# Substitutions in a minibinder against TssJ

The target is TssJ, a type VI secretion system lipoprotein from Endozoicomonas.

Target sequence, possibly a single domain of the protein: MMERKKTAFVLIMVVVLLFGCRSKPSPTILTLDISAAYDINRMGSGLPTPLQTRLYELSSKTLFEQADFLDIYLKDGNTLQDSLIKKHQLPVLHPGEHRKQTFQLNSATRYIGVLGEFASYNSAMASAVEAITKGANNSLALVIEENRLRLVSTPSK

Starting minibinder, 85 residues: MSKKDKKKKKAKKKLEKLLERAQAKLQELQENPGSSPDIESAFPAAKEFMKKIEEVEDEVGDKKLYKEVIIFFRFFFRYLEYYLK

In silico complex, binder last:
Amino acid sequence: MMERKKTAFVLIMVVVLLFGCRSKPSPTILTLDISAAYDINRMGSGLPTPLQTRLYELSSKTLFEQADFLDIYLKDGNTLQDSLIKKHQLPVLHPGEHRKQTFQLNSATRYIGVLGEFASYNSAMASAVEAITKGANNSLALVIEENRLRLVSTPSK
Amino acid sequence: MSKKDKKKKKAKKKLEKLLERAQAKLQELQENPGSSPDIESAFPAAKEFMKKIEEVEDEVGDKKLYKEVIIFFRFFFRYLEYYLK
């Protein structure tokens, strides 16, 4: 009786330990390679100027793609609503700068949206969106030239 | 014309004048980046303009003009930080 109870307790403890050692879900990682040309963010024929950029973690790309630039720029929470998971204000990007940043994304994140705060927003290609894979290492390149930005999926290491 | 309408028209005219003056100053600085004796004073002036613009947001009836002014002054401030420091 006493030895059977000890043996059953040990077996129960071993089973609990085996179930308790399950691996956690893989984190969703983004590595963002940022490159800015020397000619970024000019107003007319003026000098290149540092660019403020924002990175959005999104559950859906629809509202971001449909939105007008000024609605995201001035009222992003109201514009993106429940699709907005998290906002990252990136360090100001200087003409000719190259930067690599790594993010651990929220598990609900499905898309990365980027907005550039270009002065000539009416003629700029100021936003881009790309899908990401949950639970994986994602690599994106943010390329900025003149008054345009684009987001390109790259092979991860 | 109501008191409300006169106040909005006055605020709009002030904002238009501020924008024109700031655009002219930026053009001057871009044409003479290292030789202007006013370069060091441009930084505090841009900060003061931005504060005044934010104070009049509710009084401006033309939301498009207000948005244009805000974007220009944020750009102007970043320009000054980069080229004057």
């Amino acid at each position: 009786m006493m030895e059977r109870k000890k043996t059953a307790f040990v077996l129960i403890m071993v089973v609990v330990l085996l179930f308790g050692c399950r691996s956690k879900p893989s984190p969703t990682i983004l590595t963002l390679d940022i490159s800015a040309a020397y000619d970024i963010n000019r107003m007319g024929s003026g000098l290149p100027t540092p660019l403020q950029t924002r990175l959005y973690e999104l559950s859906s790309k629809t509202l971001f793609e449909q939105a007008d630039f000024l609605d995201i720029y001035l009222k992003d929470g109201n514009t993106l609503q429940d699709s907005l998971i998290k906002k990252h204000q990136l360090p100001v990007l200087h003409p000719g700068e190259h930067r690599k940043q790594t993010f651990q994304l929220n598990s609900a994140t499905r898309y990365i949206g980027v907005l550039g705060e270009f002065a000539s927003y009416n003629s700029a290609m100021a936003s881009a969106v790309e899908a990401i894979t949950k639970g994986a290492n994602n690599s994106l390149a943010l390329v900025i030239e003149e008054n345009r930005l684009r987001l390109v999926s790259t092979p991860s290491k | 014309m109501s008191k409300k309408d006169k106040k909005k028209k006055k605020a709009k005219k002030k904002l238009e004048k501020l924008l024109e003056r700031a655009q002219a100053k930026l053009q001057e600085l871009q044409e003479n980046p290292g030789s202007s004796p006013d370069i060091e004073s441009a930084f505090p002036a841009a900060k003061e303009f931005m504060k005044k613009i934010e104070e009049v947001e509710d009084e401006v009836g033309d939301k498009k003009l207000y948005k244009e002014v805000i974007i220009f002054f944020r750009f102007f401030f970043r320009y000054l930080e980069y080229y004057l420091k």

All structures and binding effects here come from a computational model rather than from measurement.

## The C-terminal half of binder helix 3

The first candidate, R78->Q + Y79->N, is predicted to bind far more weakly than the starting design, which serves as the baseline. In the baseline, binder R78 lies against target Q52 and forms a salt bridge with target E117, while binder Y79 rests on target L47. Glutamine removes the positive charge, asparagine removes the ring, and the binder can no longer be placed reliably on the target. Either loss could be responsible, since the two come together.

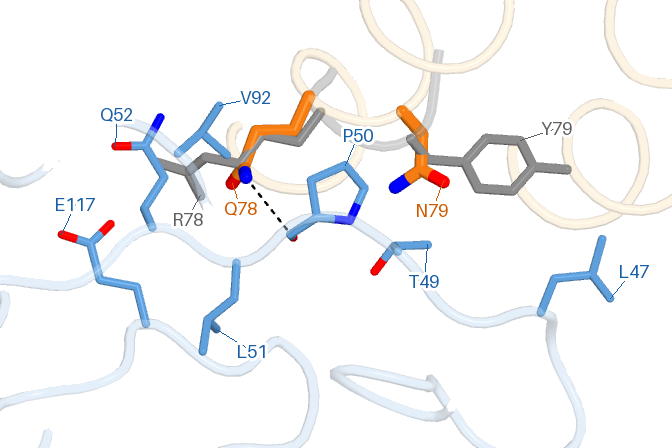
Binder R78->Q + Y79->N beside target L47, Q52 and E117, with old side chains in gray, new ones in orange and target residues in blue. Throughout, dashed lines are the polar contacts of just the one model drawn; the description keeps to bonds found in a majority of the models.

With F75->S, the modelled interface deteriorates. The ring of binder F75 sits among target N41, M43, T49 and A119, whereas the serine variant has no dependable binding mode. Serine is small and polar, so it probably leaves bare the methionine, alanine and threonine surfaces that the ring covers.

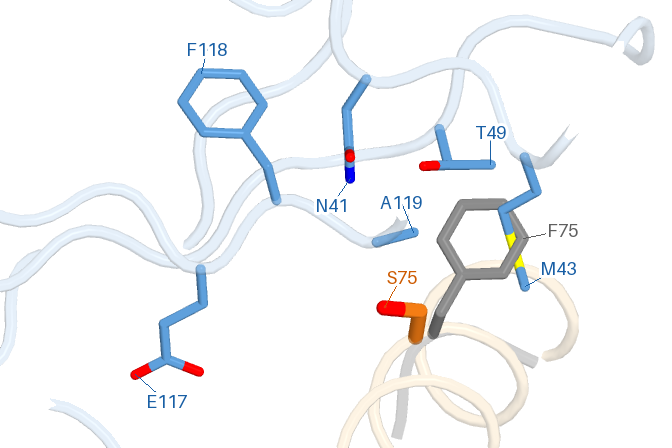
Binder F75->S among target N41, M43, T49 and A119.

K67->F + Y83->D is predicted to be very harmful. Binder K67 lies along target L70 and L74. At the far end of the helix, binder Y83 touches target L47 and P48 and hydrogen bonds to the P48 backbone. Phenylalanine might seem a fair partner for two leucines, but aspartate puts a short, charged side chain beside a nonpolar patch. The resulting complex is too uncertain to show what either new residue does, and their effects cannot be separated.

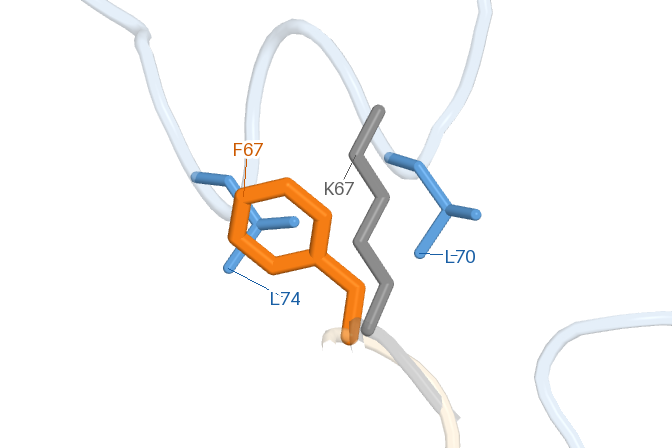
Binder K67->F near target L70 and L74, with the variant superimposed on the earlier design's pose.

The candidate carrying I71->L is predicted to bind more tightly. Binder I71 contacts target L70, Y73 and Y121. Leucine keeps both tyrosines and exchanges target L70 for F69 and A119. The two side chains are equal in size and similarly hydrophobic, so shape is the likely explanation: leucine branches farther from the backbone and seems to settle better into this largely aromatic pocket. It also tends to suit a helix better. This candidate becomes the baseline.

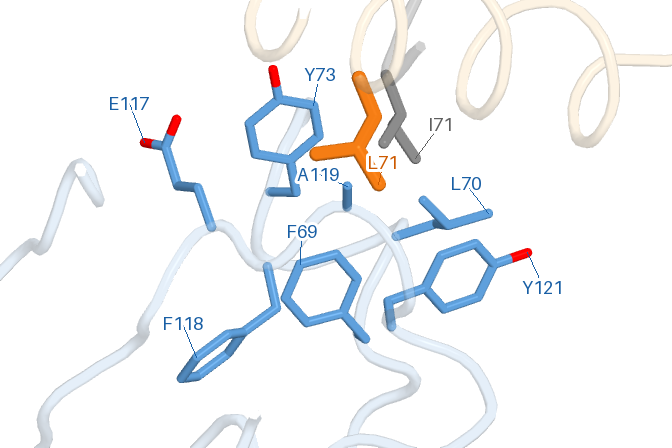
Binder I71->L with target F69, L70, Y73, A119 and Y121.

Y82->W is predicted to be harmless, leaving the design about level with the baseline. Tyrosine and tryptophan both lie against target P50, H94 and P95. Proline and histidine rings are common partners for an aromatic face, and the larger indole finds no additional partner here. The baseline keeps Y82.

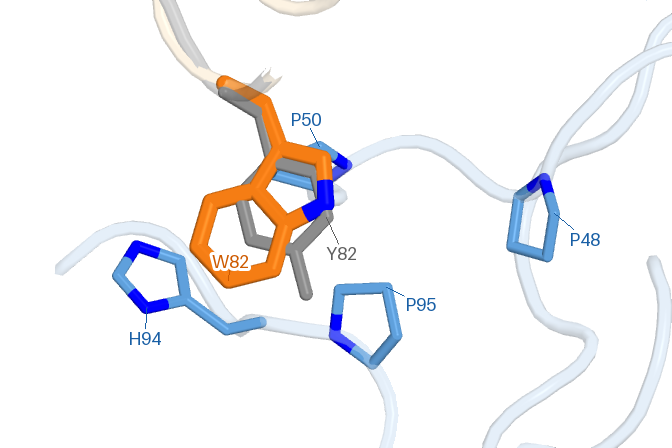
Binder Y82->W against target P50, H94 and P95.

For R78->Q + Y83->A, predicted binding is much weaker. The substitutions remove the charge that pairs with target E117, along with the tyrosine that covers target L47 and P48 and bonds to the P48 backbone. No trustworthy arrangement of the two proteins emerges. R78->Q again comes with the loss of a tyrosine, so the value of the salt bridge alone is unresolved.

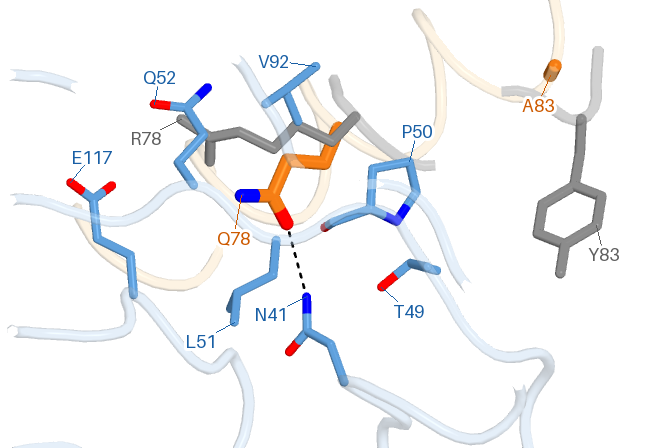
Binder R78->Q + Y83->A, shown with target T49, P50, Q52 and E117.

The modelled interface deteriorates sharply with Y79->I. Binder Y79 has target L47 as its only steady partner, yet with isoleucine the position of the whole binder becomes uncertain. Hydrophobic character alone is apparently insufficient. A short, beta-branched side chain may lack the reach and flat surface that tyrosine offers this target loop.

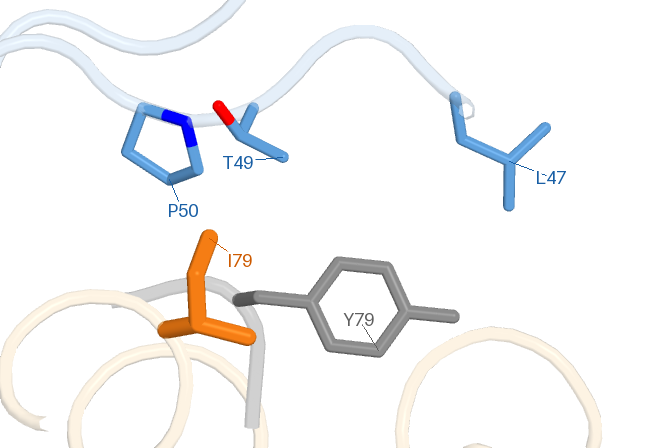
Binder Y79->I next to target L47, T49 and P50.

## The periphery: a binder loop and helix 1

A45->E is predicted to be helpful. The position lies in a binder loop, and neither alanine nor glutamate makes a lasting contact with the target, so contacts do not explain the gain. An effect on the loop's conformation or on the charge balance of this lysine-rich binder is possible. E45 joins L71 in the baseline.

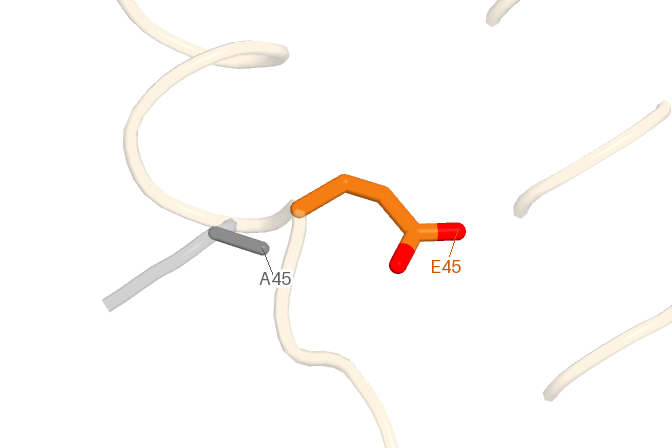
Binder A45->E, with no target residue near enough to draw.

With Q23->K + Q27->K, the modelled interface improves. Neither glutamine in binder helix 1 engages the target consistently. Afterwards K23 only grazes target M43, and K27 still has no stable partner. So faint a contact hardly accounts for the result, and neither lysine can be credited alone. Both are carried into the baseline, alongside E45 and L71.

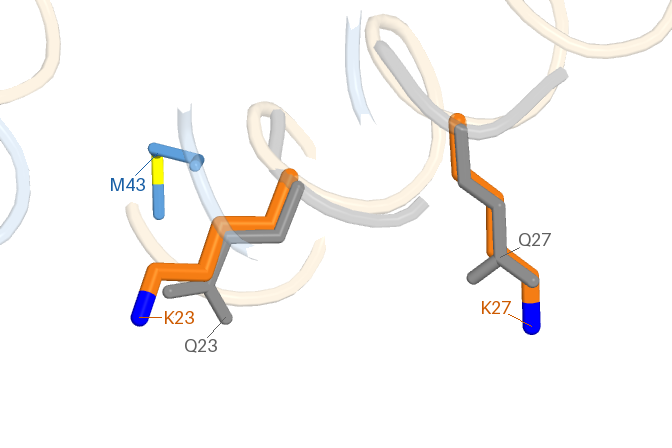
Binder Q23->K + Q27->K, shown with target M43.

## Helix 3 and the target loops

E68->D + F75->V is predicted to weaken binding greatly. In the current baseline, binder E68 leans on target Y121 and hydrogen bonds to it, while binder F75 still sits among target N41, M43, T49 and A119. Aspartate preserves the charge and valine the hydrophobicity, but both are shorter, and the model finds no convincing placement for the binder. Lost reach at one or both sites is a plausible cause.

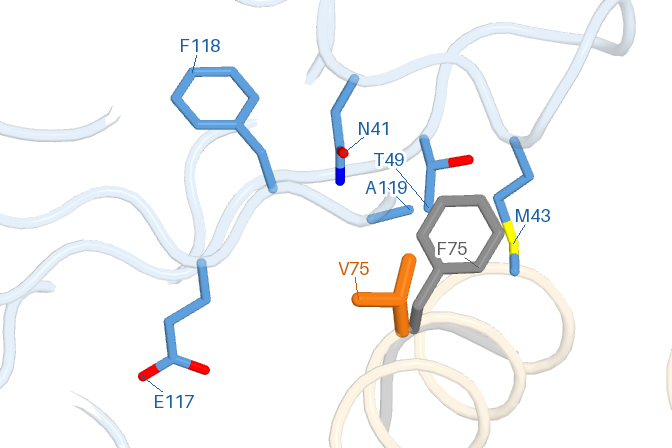
Binder F75->V among target N41, M43, T49 and A119.

Y82->W, now made on the baseline containing K23, K27 and E45, is predicted to be harmful. As before, either ring touches target P50, H94 and P95, so the contacts do not reveal why the outcome differs. A substitution that is neutral in one background can carry a cost in another, and tryptophan offers no advantage in either. Y82 stays.

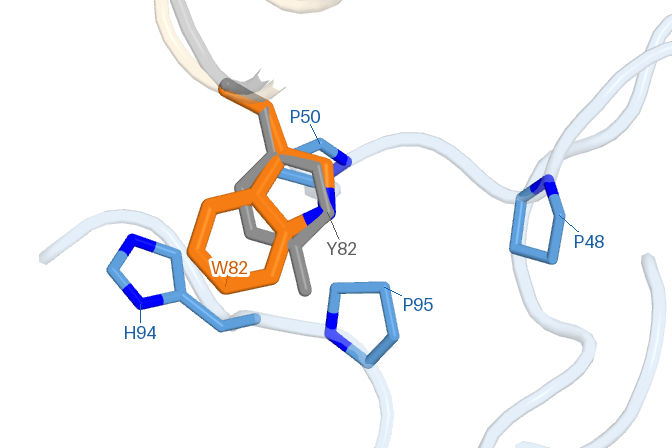
Binder Y82->W beside target P48, P50, H94 and P95.

The F75->Y candidate is predicted to bind far more weakly. Tyrosine retains the contacts with target N41, M43, T49 and A119, and even adds a hydrogen bond to T49. The contacts alone therefore give no reason for the drop. One possibility is that accommodating the hydroxyl and stripping water from it costs more than the new bond returns. Taken with the serine result, this suggests a site that favors a large, wholly nonpolar ring.

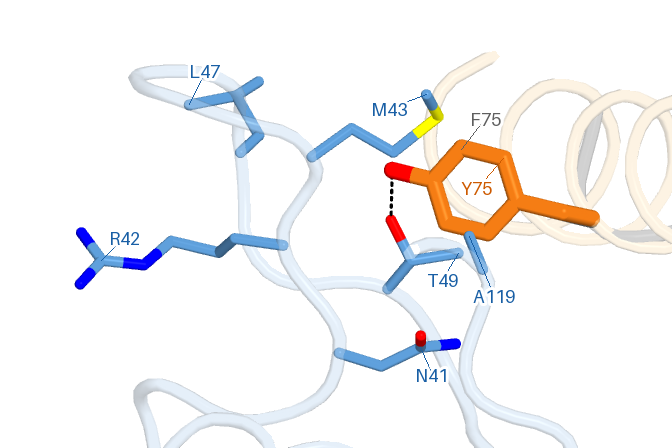
Binder F75->Y surrounded by target N41, R42, M43, T49 and A119.

## Around target Y121 and along helix 3

E68->M is predicted to be very harmful. Methionine still lies against target Y121 but loses the hydrogen bond that glutamate makes, and nearby binder I70 loses contact with target L74. The polar bond may help hold this end of the helix in position, a job that nonpolar contact alone does not seem to do.

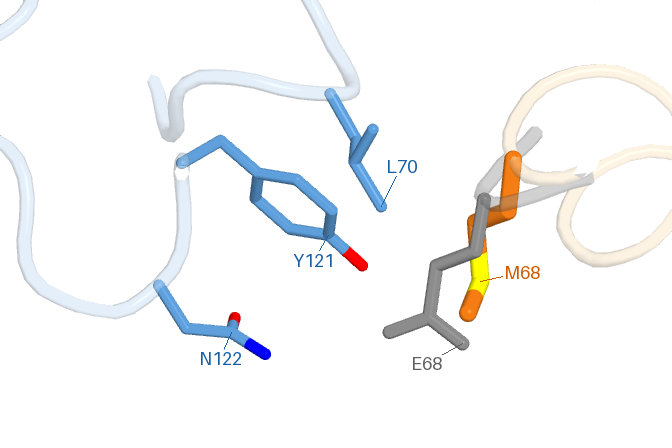
Binder E68->M near target L70, Y121 and N122.

With L71->F, the modelled interface deteriorates severely. In this baseline, binder L71 touches target F69, Y73, E117, A119 and Y121. Phenylalanine keeps them all and adds target L70 and F118, while binder R78 picks up target P50. However, binder E68 loses both its hydrogen bond and its packing with target Y121, and binder I70 parts from target L74. The bulkier ring probably shifts the helix, gaining contacts at its neighbors' expense.

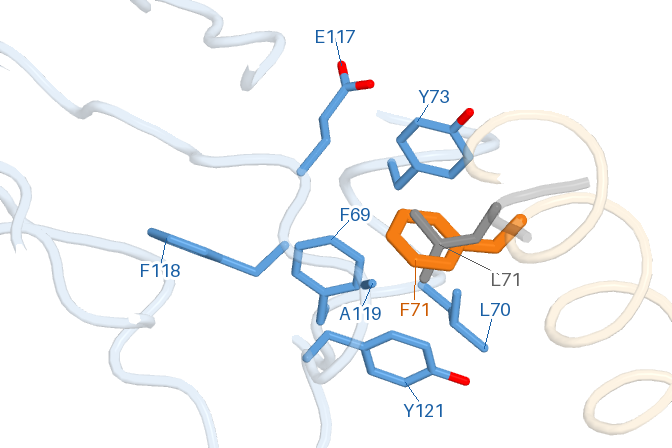
Binder L71->F with target F69, L70, Y73, F118 and Y121.

Much weaker binding is predicted for F75->Y + Y82->W. Both new rings keep their predecessors' partners, and binder Y75 again hydrogen bonds to target T49. The losses appear elsewhere: binder L71, R78 and Y79 no longer pack against target E117, Q52 and L47, respectively. Enlarging two rings on one helical face may disturb how that face sits. Each substitution is also unfavorable alone on this baseline, and pairing them brings no rescue.

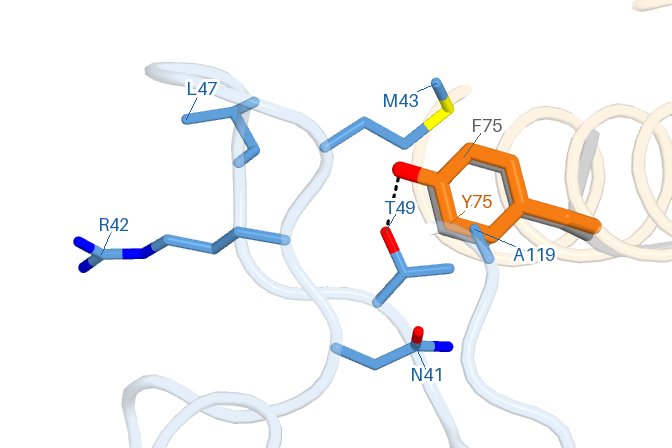
Binder F75->Y beside target N41, M43, L47 and T49.

K64->Q is predicted to be harmful. Binder K64, near the start of helix 3, only brushes target L70 and Y121, whereas glutamine forms a hydrogen bond to Y121. That added bond leaves the decline unexplained. The lost positive charge could matter, since target D68 lies nearby, but no salt bridge from K64 is seen.

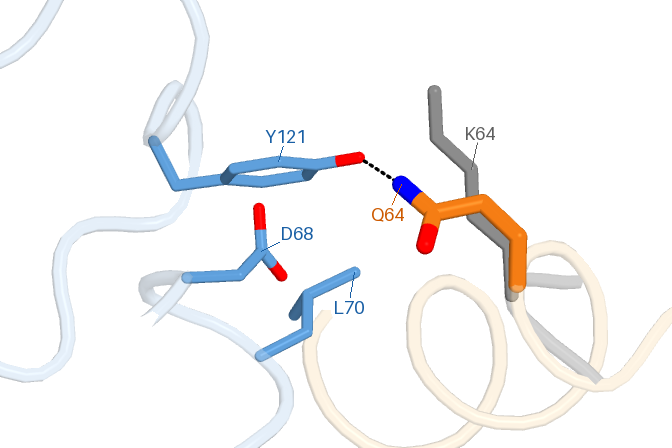
Binder K64->Q near target D68, L70 and Y121.

The combination L71->F + Y82->W is predicted to bind much more weakly. Binder F71 again adds target L70 and F118, while binder W82 keeps target P50 and H94 but loses P95. Binder Y79 gains target T49, and binder F75 loses target N41. Binder E68 also lets go of target Y121 entirely. That loss occurs in both candidates containing F71, which supports the idea that a ring here unsettles the neighboring hydrogen bond.

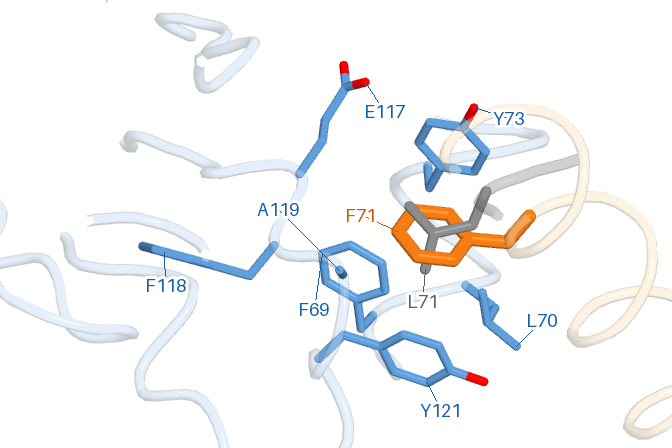
Binder L71->F among target F69, Y73, F118, A119 and Y121.

Y83->V causes a large deterioration in the modelled interface. In the baseline, binder Y83 rests on target L47 and hydrogen bonds to the backbone of target P48. Valine has neither the length nor the hydroxyl to do the same, and the binder's placement becomes unreliable. This single substitution shows that the position matters to the prediction by itself, though it does not separate the ring's contribution from the hydroxyl's.

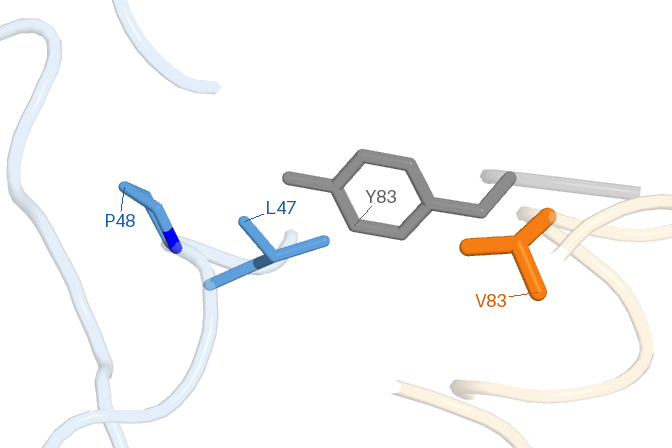
Binder Y83->V next to target L47 and P48.

## The whole interface

The best design carries Q23->K + Q27->K + A45->E + I71->L. It is predicted to bind far more tightly than the starting design, and its interface is modelled with confidence.

Final sequence: MSKKDKKKKKAKKKLEKLLERAKAKLKELQENPGSSPDIESAFPEAKEFMKKIEEVEDEVGDKKLYKEVILFFRFFFRYLEYYLK

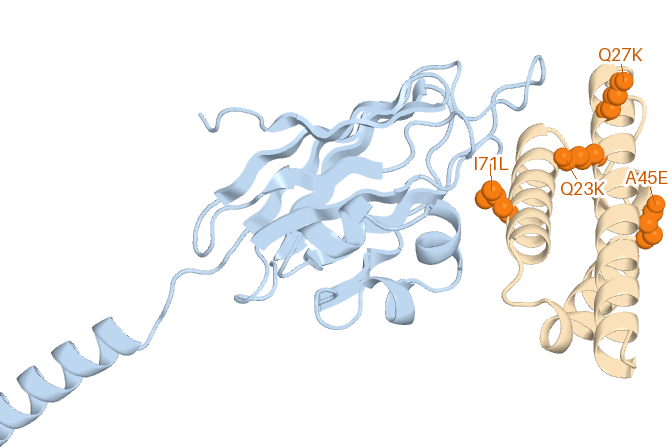
The final complex, with the target in pale blue, the binder in pale orange and the side chains that differ from the start as orange spheres.

The predictions favor a binder that meets TssJ through helix 3, with side chains closely matched in shape to their sites. At binder position 71, leucine suits the pocket of target F69, Y73, A119 and Y121 better than isoleucine or phenylalanine. Position 75 favors phenylalanine against target M43, T49 and A119. Tyrosines at 79 and 83 cover target L47, with the latter also bonding to the target P48 backbone, and tyrosine at 82 is sufficient for target P50, H94 and P95.

Among the binder's polar positions, the predictions favor glutamate at 68 for its hydrogen bond to target Y121, and lysine over glutamine at 64. Arginine at 78, paired with target E117, looks worth keeping, although it is only ever replaced alongside another residue. The final model also has salt bridges from binder D62 to target K75 and from binder K67 to target D71, neither tested in isolation. Away from the main contact surface, binder E45 and the K23 and K27 pair are favored for reasons the contacts leave open.

The predictions disfavor shrinking the binder's rings at 75, 79 and 83, putting phenylalanine at 71, adding a hydroxyl at 75 and making 68 nonpolar. Tryptophan at 82 is neutral at best. An extra contact or hydrogen bond does not by itself mean tighter predicted binding to this target, particularly when neighboring residues lose theirs.